# A helical minibinder against a UPF0175 family protein

The starting design is a 75-residue minibinder that rests its second and third helices against a UPF0175 family protein from Cytophagales.

Target sequence: MQLDLDEAVIQSTGLTANELRLELAVQLYASSKLTKAQARRLTDLDRLAFTSELTRRGLGEEYTEKMFTEDLKALGIR

Starting design: SLEKARRLKKRIDQLKKFVRDTPFKSEEEKAAARAMKRIIGWSERVLKEYDPNDPSENELIDYVIESLEEILAAN

Predicted structure:
């Protein structure tokens, strides 16, 4: 699939192609159009980097992987 | 892979059964039950969002599966 975009408008943002992909991915995740894994695939970021970026934007999960690990520690597993 | 999804589902169901059937009496035991319920909820979310066609997802699902298996083995 290709998108025809007004290049002058897009270039005015100063964003690189990968930064544009990130903005698109974040919005599609935030609007519940994609899962986190699907949205990450639109970007050049790995899972941890994409998760960190979502958190920075206030789109982080209430319960995180770090909290999962802390709960495992509380149970004596970690 | 679909095998990892099935394995995670199985371990989630086993831990749910354990939490349902165990009498958590002391405050310490009740805190453990709450931790297990949070762990179950997160594991269900990992399963729901798992993309079996994305190899980068395998590290997370493997970590969750292994973690649930360790909880079950300890209890």
């Amino acid at each position: 699939m290709q998108l025809d975009l007004d290049e002058a408008v897009i270039q005015s943002t100063g964003l690189t192609a990968n930064e544009l992909r990130l903005e698109l991915a974040v919005q599609l995740y935030a609007s519940s159009k994609l899962t986190k894994a699907q949205a990450r695939r639109l970007t050049d970021l790995d899972r941890l980097a994409f998760t960190s970026e979502l958190t920075r934007r206030g789109l982080g999960e209430e319960y995180t992987e770090k909290m999962f690990t802390e709960d495992l520690k509380a149970l004596g597993i970690r | 892979s679909l095998e990892k999804a099935r394995r995670l589902k199985k371990r989630i169901d086993q831990l749910k059964k354990f939490v349902r059937d165990t009498p958590f009496k002391s405050e310490e035991e009740k805190a453990a039950a709450r931790a297990m319920k949070r762990i179950i909820g997160w594991s269900e979310r990992v399963l729901k969002e798992y993309d079996p066609n994305d190899p980068s997802e395998n590290e997370l699902i493997d970590y969750v599966i292994e973690s649930l298996e360790e909880i079950l083995a300890a209890n």

The binder's A35, M36, I39, W42, Y63, V64, S67 and I71 cover a largely nonpolar target patch around F68, L72, L75 and I77. At its edges, binder R38, R45, D51 and E70 form salt bridges with target D71, E61, R41 and R78, respectively.

Every structure and binding verdict here comes from computation, not from experiment. Each mutant is made from the working design, the best so far, and compared with it. Swaps always name binder residues.

## 1. E49D

E49D scores level with the working design. Binder E49, in helix 2, lies near the like-charged target E61, and the shorter aspartate leaves that pairing in place. The swap is dropped.

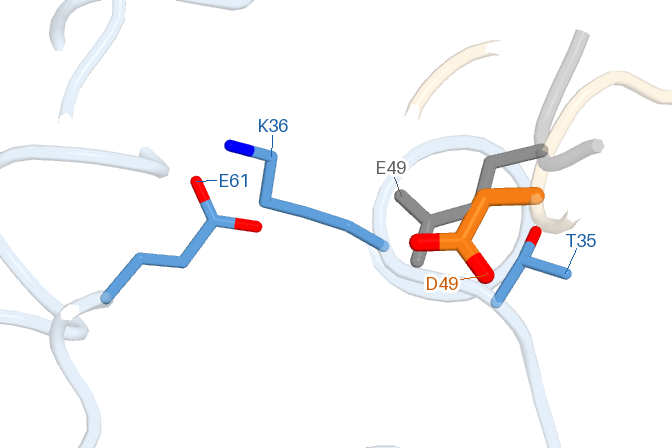
E49D near target T35, K36 and E61, with the old side chain gray, the new one orange and target residues blue. Throughout, dashed lines are the polar contacts of just the one model drawn; the description keeps to bonds found in a majority of the models.

## 2. D54E + I71L

With D54E + I71L, predicted affinity is about the same. The longer loop residue turns a glancing contact into a salt bridge with target R40, but binder S56 loses its hydrogen bond to that arginine. In helix 3, leucine keeps target L75 and I77 while releasing L72. Gains and losses may cancel, and neither swap stays.

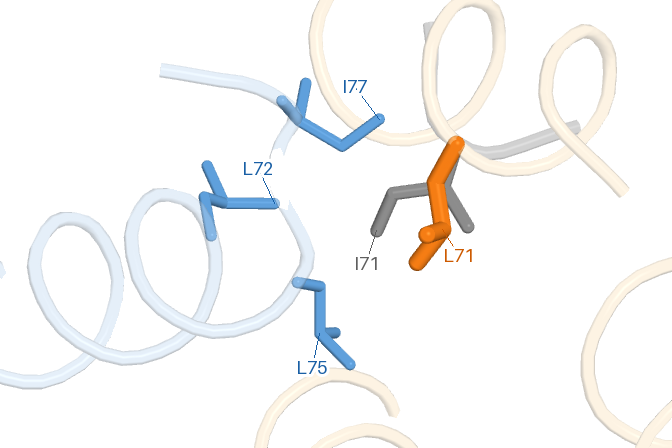
I71L beside target L72, L75 and I77.

## 3. A35R + V64I

A35R + V64I leaves the score essentially unchanged. Arginine in helix 2 adds a salt bridge to target D71 and reaches A74, while isoleucine in helix 3 touches target F68 as valine did. Binder I39 and I71 slip off target L72 and L75, respectively. The pair is set aside.

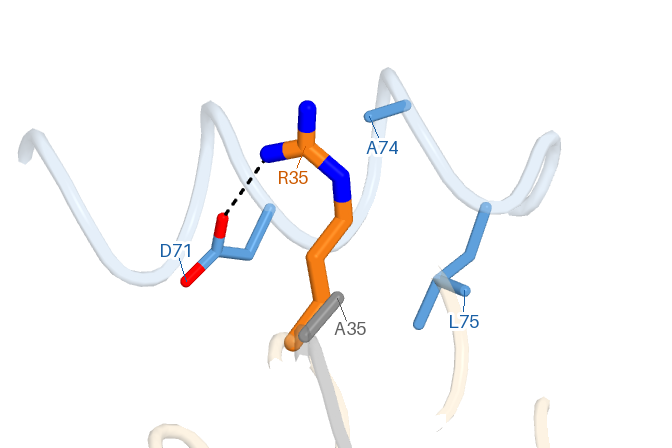
A35R with target D71, A74 and L75.

## 4. I39V

Predicted affinity holds steady with I39V. This helix 2 isoleucine touches target F68, D71 and L72, whereas the smaller valine reaches only F68. The outer contacts seem to matter little, but there is no gain, so I39 stays.

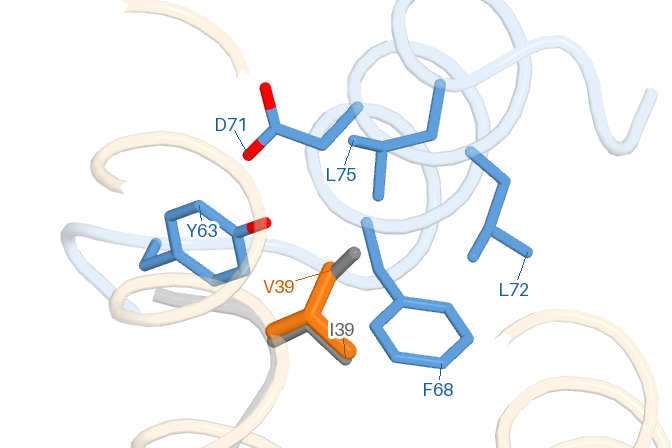
I39V among target Y63, F68, D71, L72 and L75.

## 5. A35D + E70L

A35D + E70L scores on a par with the working design. Aspartate brings a like charge near target D71. Leucine in helix 3 still touches target I77 but gives up the salt bridge to R78, which binder Y63 now contacts. Both charge changes look unfavorable yet are tolerated, perhaps because water screens these edge positions. Neither is kept.

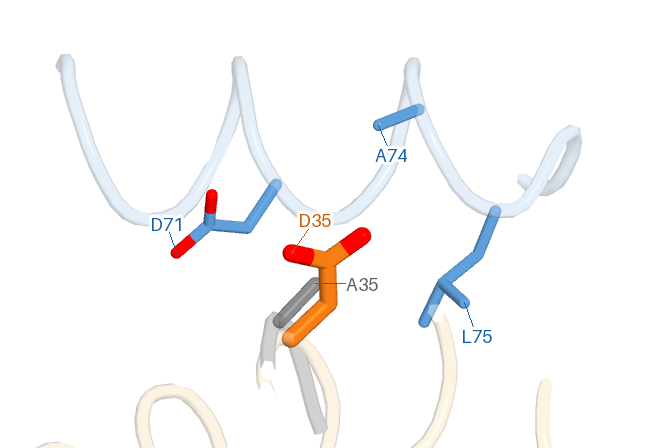
A35D next to target D71, A74 and L75.

## 6. I39M

I39M makes no real difference to predicted affinity. The flexible methionine keeps isoleucine's partners and extends to target L75. However, binder A35, V64 and I71 lose touch with target L75, F68 and I77, respectively. Packing seems merely redistributed, and the swap is discarded.

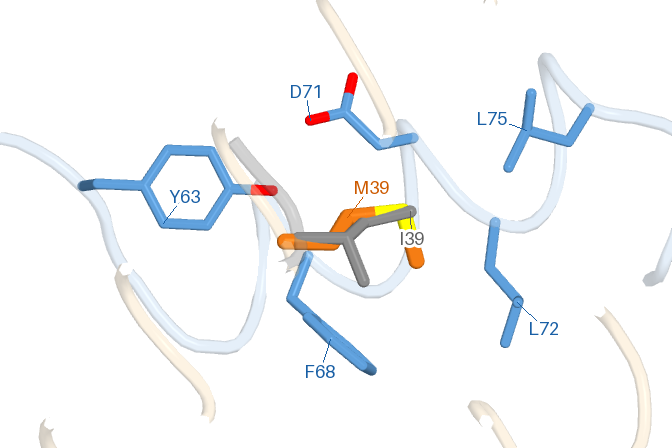
I39M with target Y63, F68, D71, L72 and L75.

## 7. R45N

R45N scores about even with the working design. The short, neutral asparagine loses the salt bridge from helix 2 to target E61 and finds no lasting partner. That bridge apparently contributes little, as is common for exposed ion pairs. The working design stands.

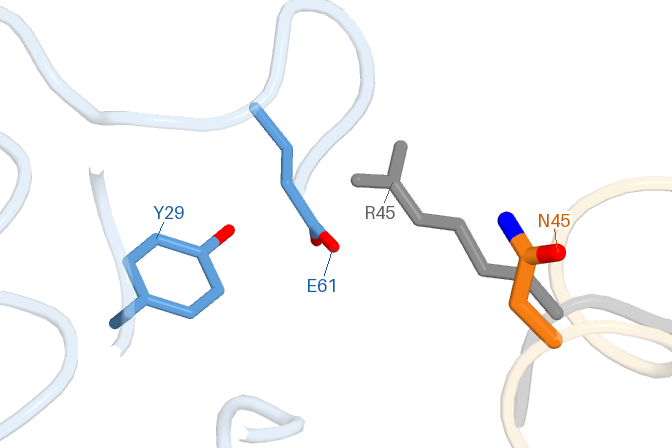
R45N near target Y29 and E61.

## 8. R45F

For R45F, predicted affinity is again similar. The ring leans against target E61 in place of the salt bridge, and binder E49 gains a hydrogen bond to the backbone of target K36. Charged, polar and aromatic residues all serve at binder position 45, so arginine remains.

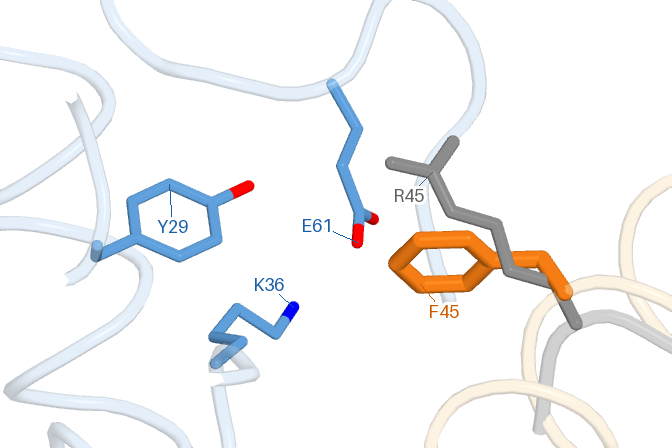
R45F alongside target Y29, K36 and E61.

## 9. D51E + L60I

D51E + L60I ties with the working design. In the loop, glutamate trades the salt bridge to target R41 for packing and a hydrogen bond with Q38. In helix 3, residue 60 moves from target R47 to E65, and elsewhere binder W42 gains a hydrogen bond to target E61. These exchanges are not carried forward.

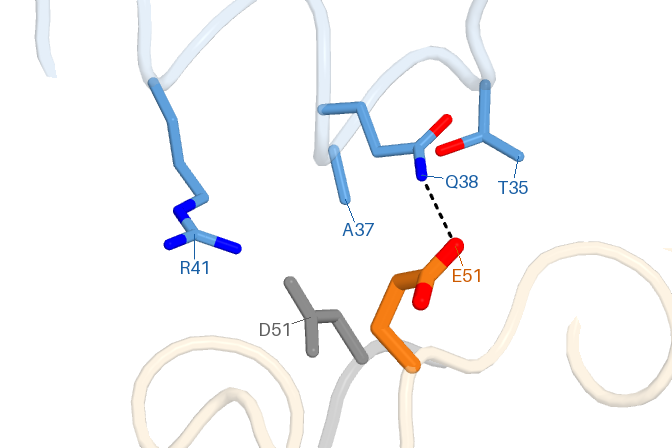
D51E facing target T35, A37, Q38 and R41.

## 10. S56E

S56E scores far above the working design. Serine, early in helix 3, offered only a hydrogen bond to target R40. Glutamate lies against target R40 and D46, forms a salt bridge with R47, and makes backbone hydrogen bonds with that same residue. Binder E59 also pairs with target R47, though binder I39 loses target L72.

A longer, acidic side chain plausibly suits this arginine-rich patch because it supplies both reach and complementary charge. This mutant becomes the working design.

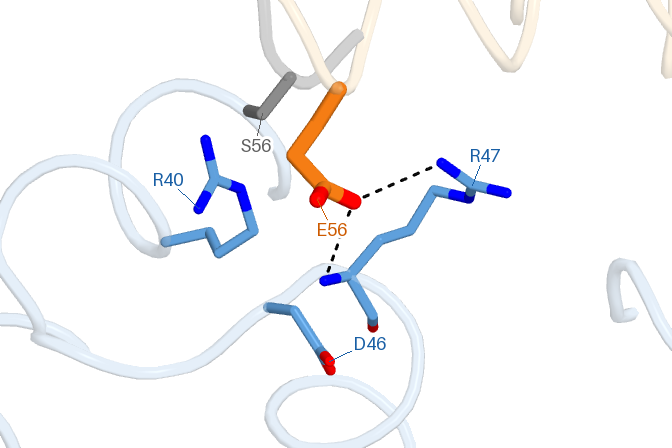
S56E with target R40, D46 and R47.

## 11. W42Y + R45S

Predicted affinity scarcely moves with W42Y + R45S. Tyrosine in helix 2 keeps tryptophan's contacts with target Y63, E65 and F68. Serine loses the bridge to target E61, which already looked dispensable. Neither swap is adopted.

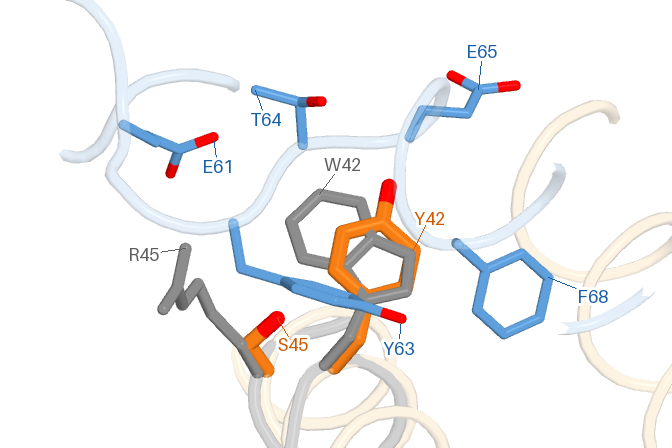
W42Y + R45S beside target E61, Y63, T64, E65 and F68.

## 12. E49Q + D51I

E49Q + D51I scores above the working design. Glutamine rests against target T35, as glutamate does in the working design, but carries no charge. Isoleucine replaces the loop's salt bridge to target R41 with packing against A37, Q38 and R41. Binder D54 takes over that bridge, and binder E56 settles against target R47.

The loop thus appears to gain nonpolar contact while R41 keeps an acidic partner, although the credit cannot be divided between the swaps. Both join S56E in the working design.

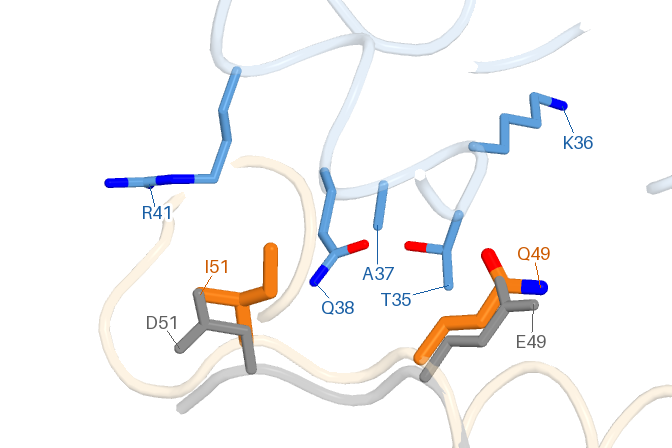
E49Q + D51I against target T35, K36, A37, Q38 and R41.

## 13. W42F + E57D

With W42F + E57D, predicted affinity is far lower. Phenylalanine retains tryptophan's partners, now target Y63, T64, E65 and F68, but the shortened residue 57 in helix 3 no longer reaches target A37. Binder Q49 leaves target T35, binder D54 loses its bridge to target R41, and binder E56 comes off target R40. New contacts from binder R45 and L60 do not compensate. Either swap could be responsible, and both are rejected.

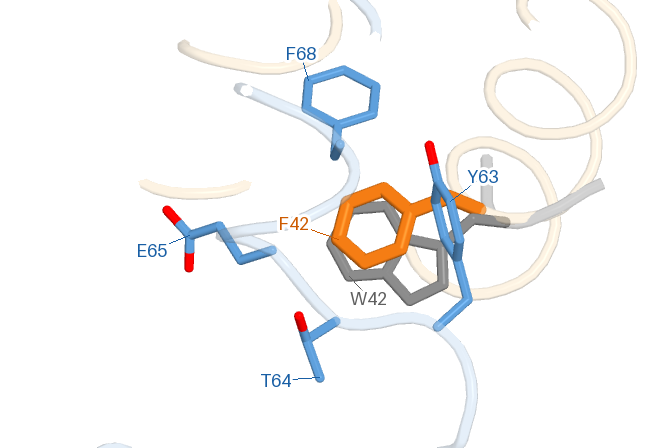
W42F with target Y63, T64, E65 and F68.

## 14. A35R

A35R alone scores much like the working design. Arginine again bridges to target D71 and touches A74, and binder I71 again loses target L75. As in mutant 3, the extra ion pair brings no net benefit, so alanine stays.

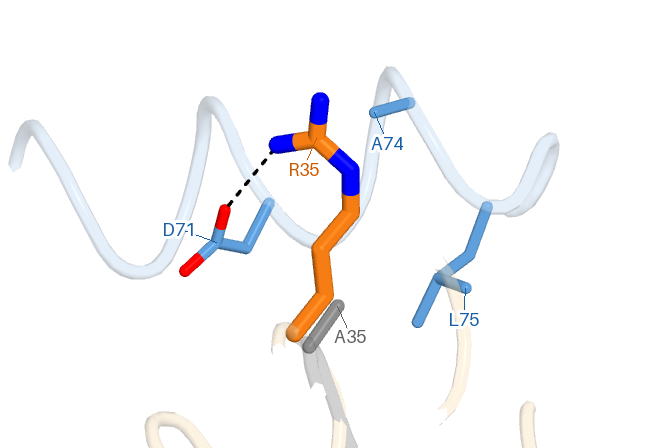
A35R beside target D71, A74 and L75.

## 15. W42Y

W42Y scores below the working design. The smaller ring keeps target Y63, E65 and F68 but misses T64, while binder R45 gains a hydrogen bond to the backbone of target Y63. Tryptophan's broader surface may fit better here. Since tyrosine was tolerated alongside R45S in mutant 11, that preference seems to depend on its surroundings. W42 is retained.

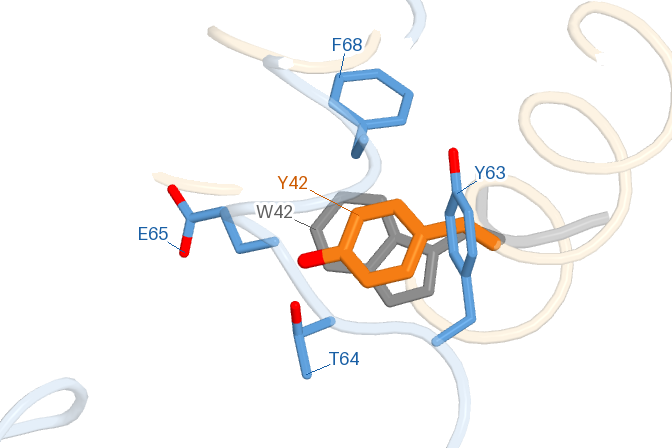
W42Y facing target Y63, T64, E65 and F68.

## 16. Q49K + S67G

Predicted affinity is far lower for Q49K + S67G. Lysine loses glutamine's contact with target T35. Glycine only grazes target F68 and L72, which serine nestled against, and cannot supply serine's hydrogen bond to R78. Binder I51 also lets go of target A37, Q38 and R41, while binder Y63 gains target E65.

Glycine may loosen helix 3, and lysine may be unwelcome near the target's basic residues, but this pair cannot separate the effects. Neither swap is kept.

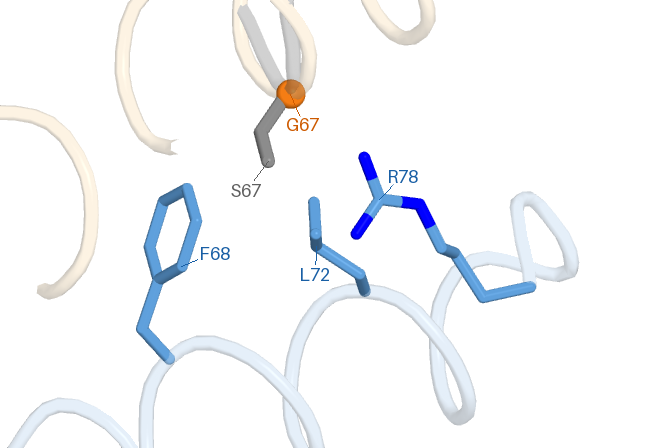
S67G with target F68, L72 and R78, the old binder laid onto the new pose.

## 17. E57S

E57S scores far below the working design. Serine loses glutamate's contact with target A37, binder Q49 leaves target T35, and binder I51 leaves target A37 and Q38. The direct contact seems too modest to explain such a drop, so E57 may help hold the neighboring loop against the target. That would also fit mutant 13, where this side chain was likewise shortened. E57 stays.

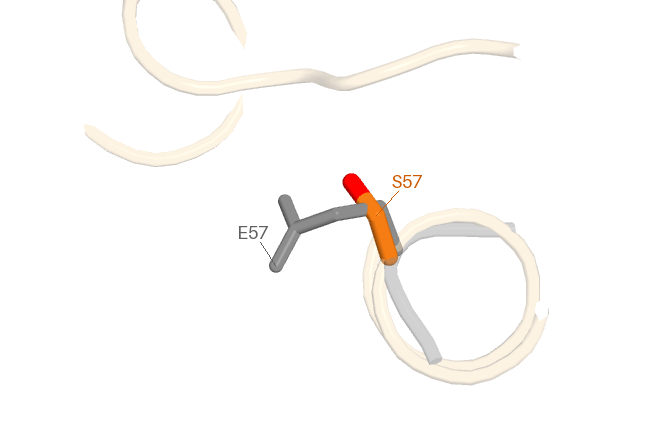
E57S, with the old binder laid onto the new pose and no target residue close enough to be drawn.

## 18. W42Y + I51D

W42Y + I51D has lower predicted affinity than the working design. Tyrosine keeps tryptophan's partners this time, target T64 included, so a lost T64 contact cannot be the whole story at position 42. Aspartate gives up isoleucine's packing on target A37, Q38 and R41 and regains the R41 salt bridge, which binder D54 loses. Because W42Y alone also scores lower, the cost of I51D remains unclear. Both are dropped.

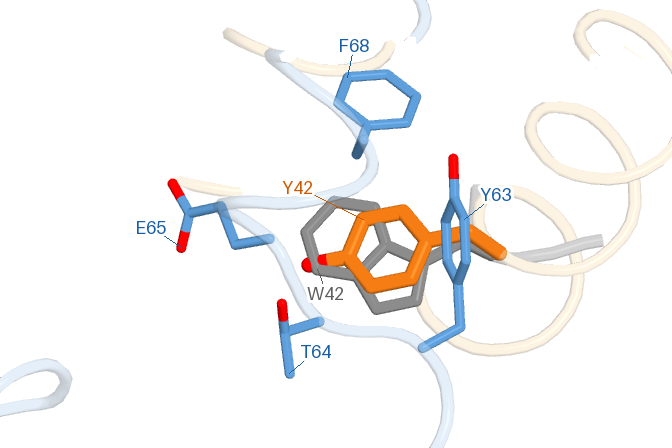
W42Y among target Y63, T64, E65 and F68.

## The resulting design

The best design overall is mutant 12, carrying E49Q + D51I + S56E. It scores far above the start, and its interface is predicted with confidence.

Final design: SLEKARRLKKRIDQLKKFVRDTPFKSEEEKAAARAMKRIIGWSERVLKQYIPNDPEENELIDYVIESLEEILAAN

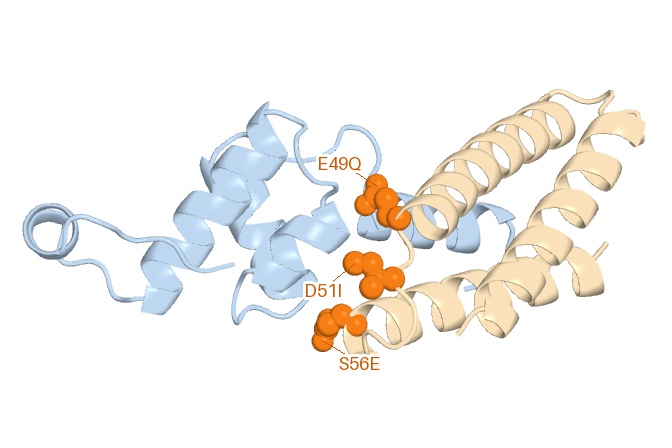
The whole final complex, with the target pale blue, the binder pale orange and side chains that differ from the start as orange spheres.

## What this target wants from a binder

The predictions favor a binder that covers the nonpolar patch around target F68, L72 and L75 while gripping the basic region at R40, R41 and R47. The clearest gain comes from glutamate at binder position 56, which engages target R47 with support from binder E59. Nearby, they favor neutral Q49 together with nonpolar I51 over target T35, A37 and Q38, with binder D54 pairing with target R40 and R41. Binder position 57 does best as a full-length glutamate.

Around target F68, the modelled interface uses a broad tryptophan at binder position 42, nonpolar residues at 39, 64 and 71, tyrosine at 63 and a small hydrogen-bonding serine at 67. Binder positions 35, 39 and 45 accept the alternatives tried, and the salt bridges from 35 and 45 add little predicted affinity.

The changes to avoid are shortening binder E57, shrinking W42 in the final design, and combining lysine at 49 with glycine at 67.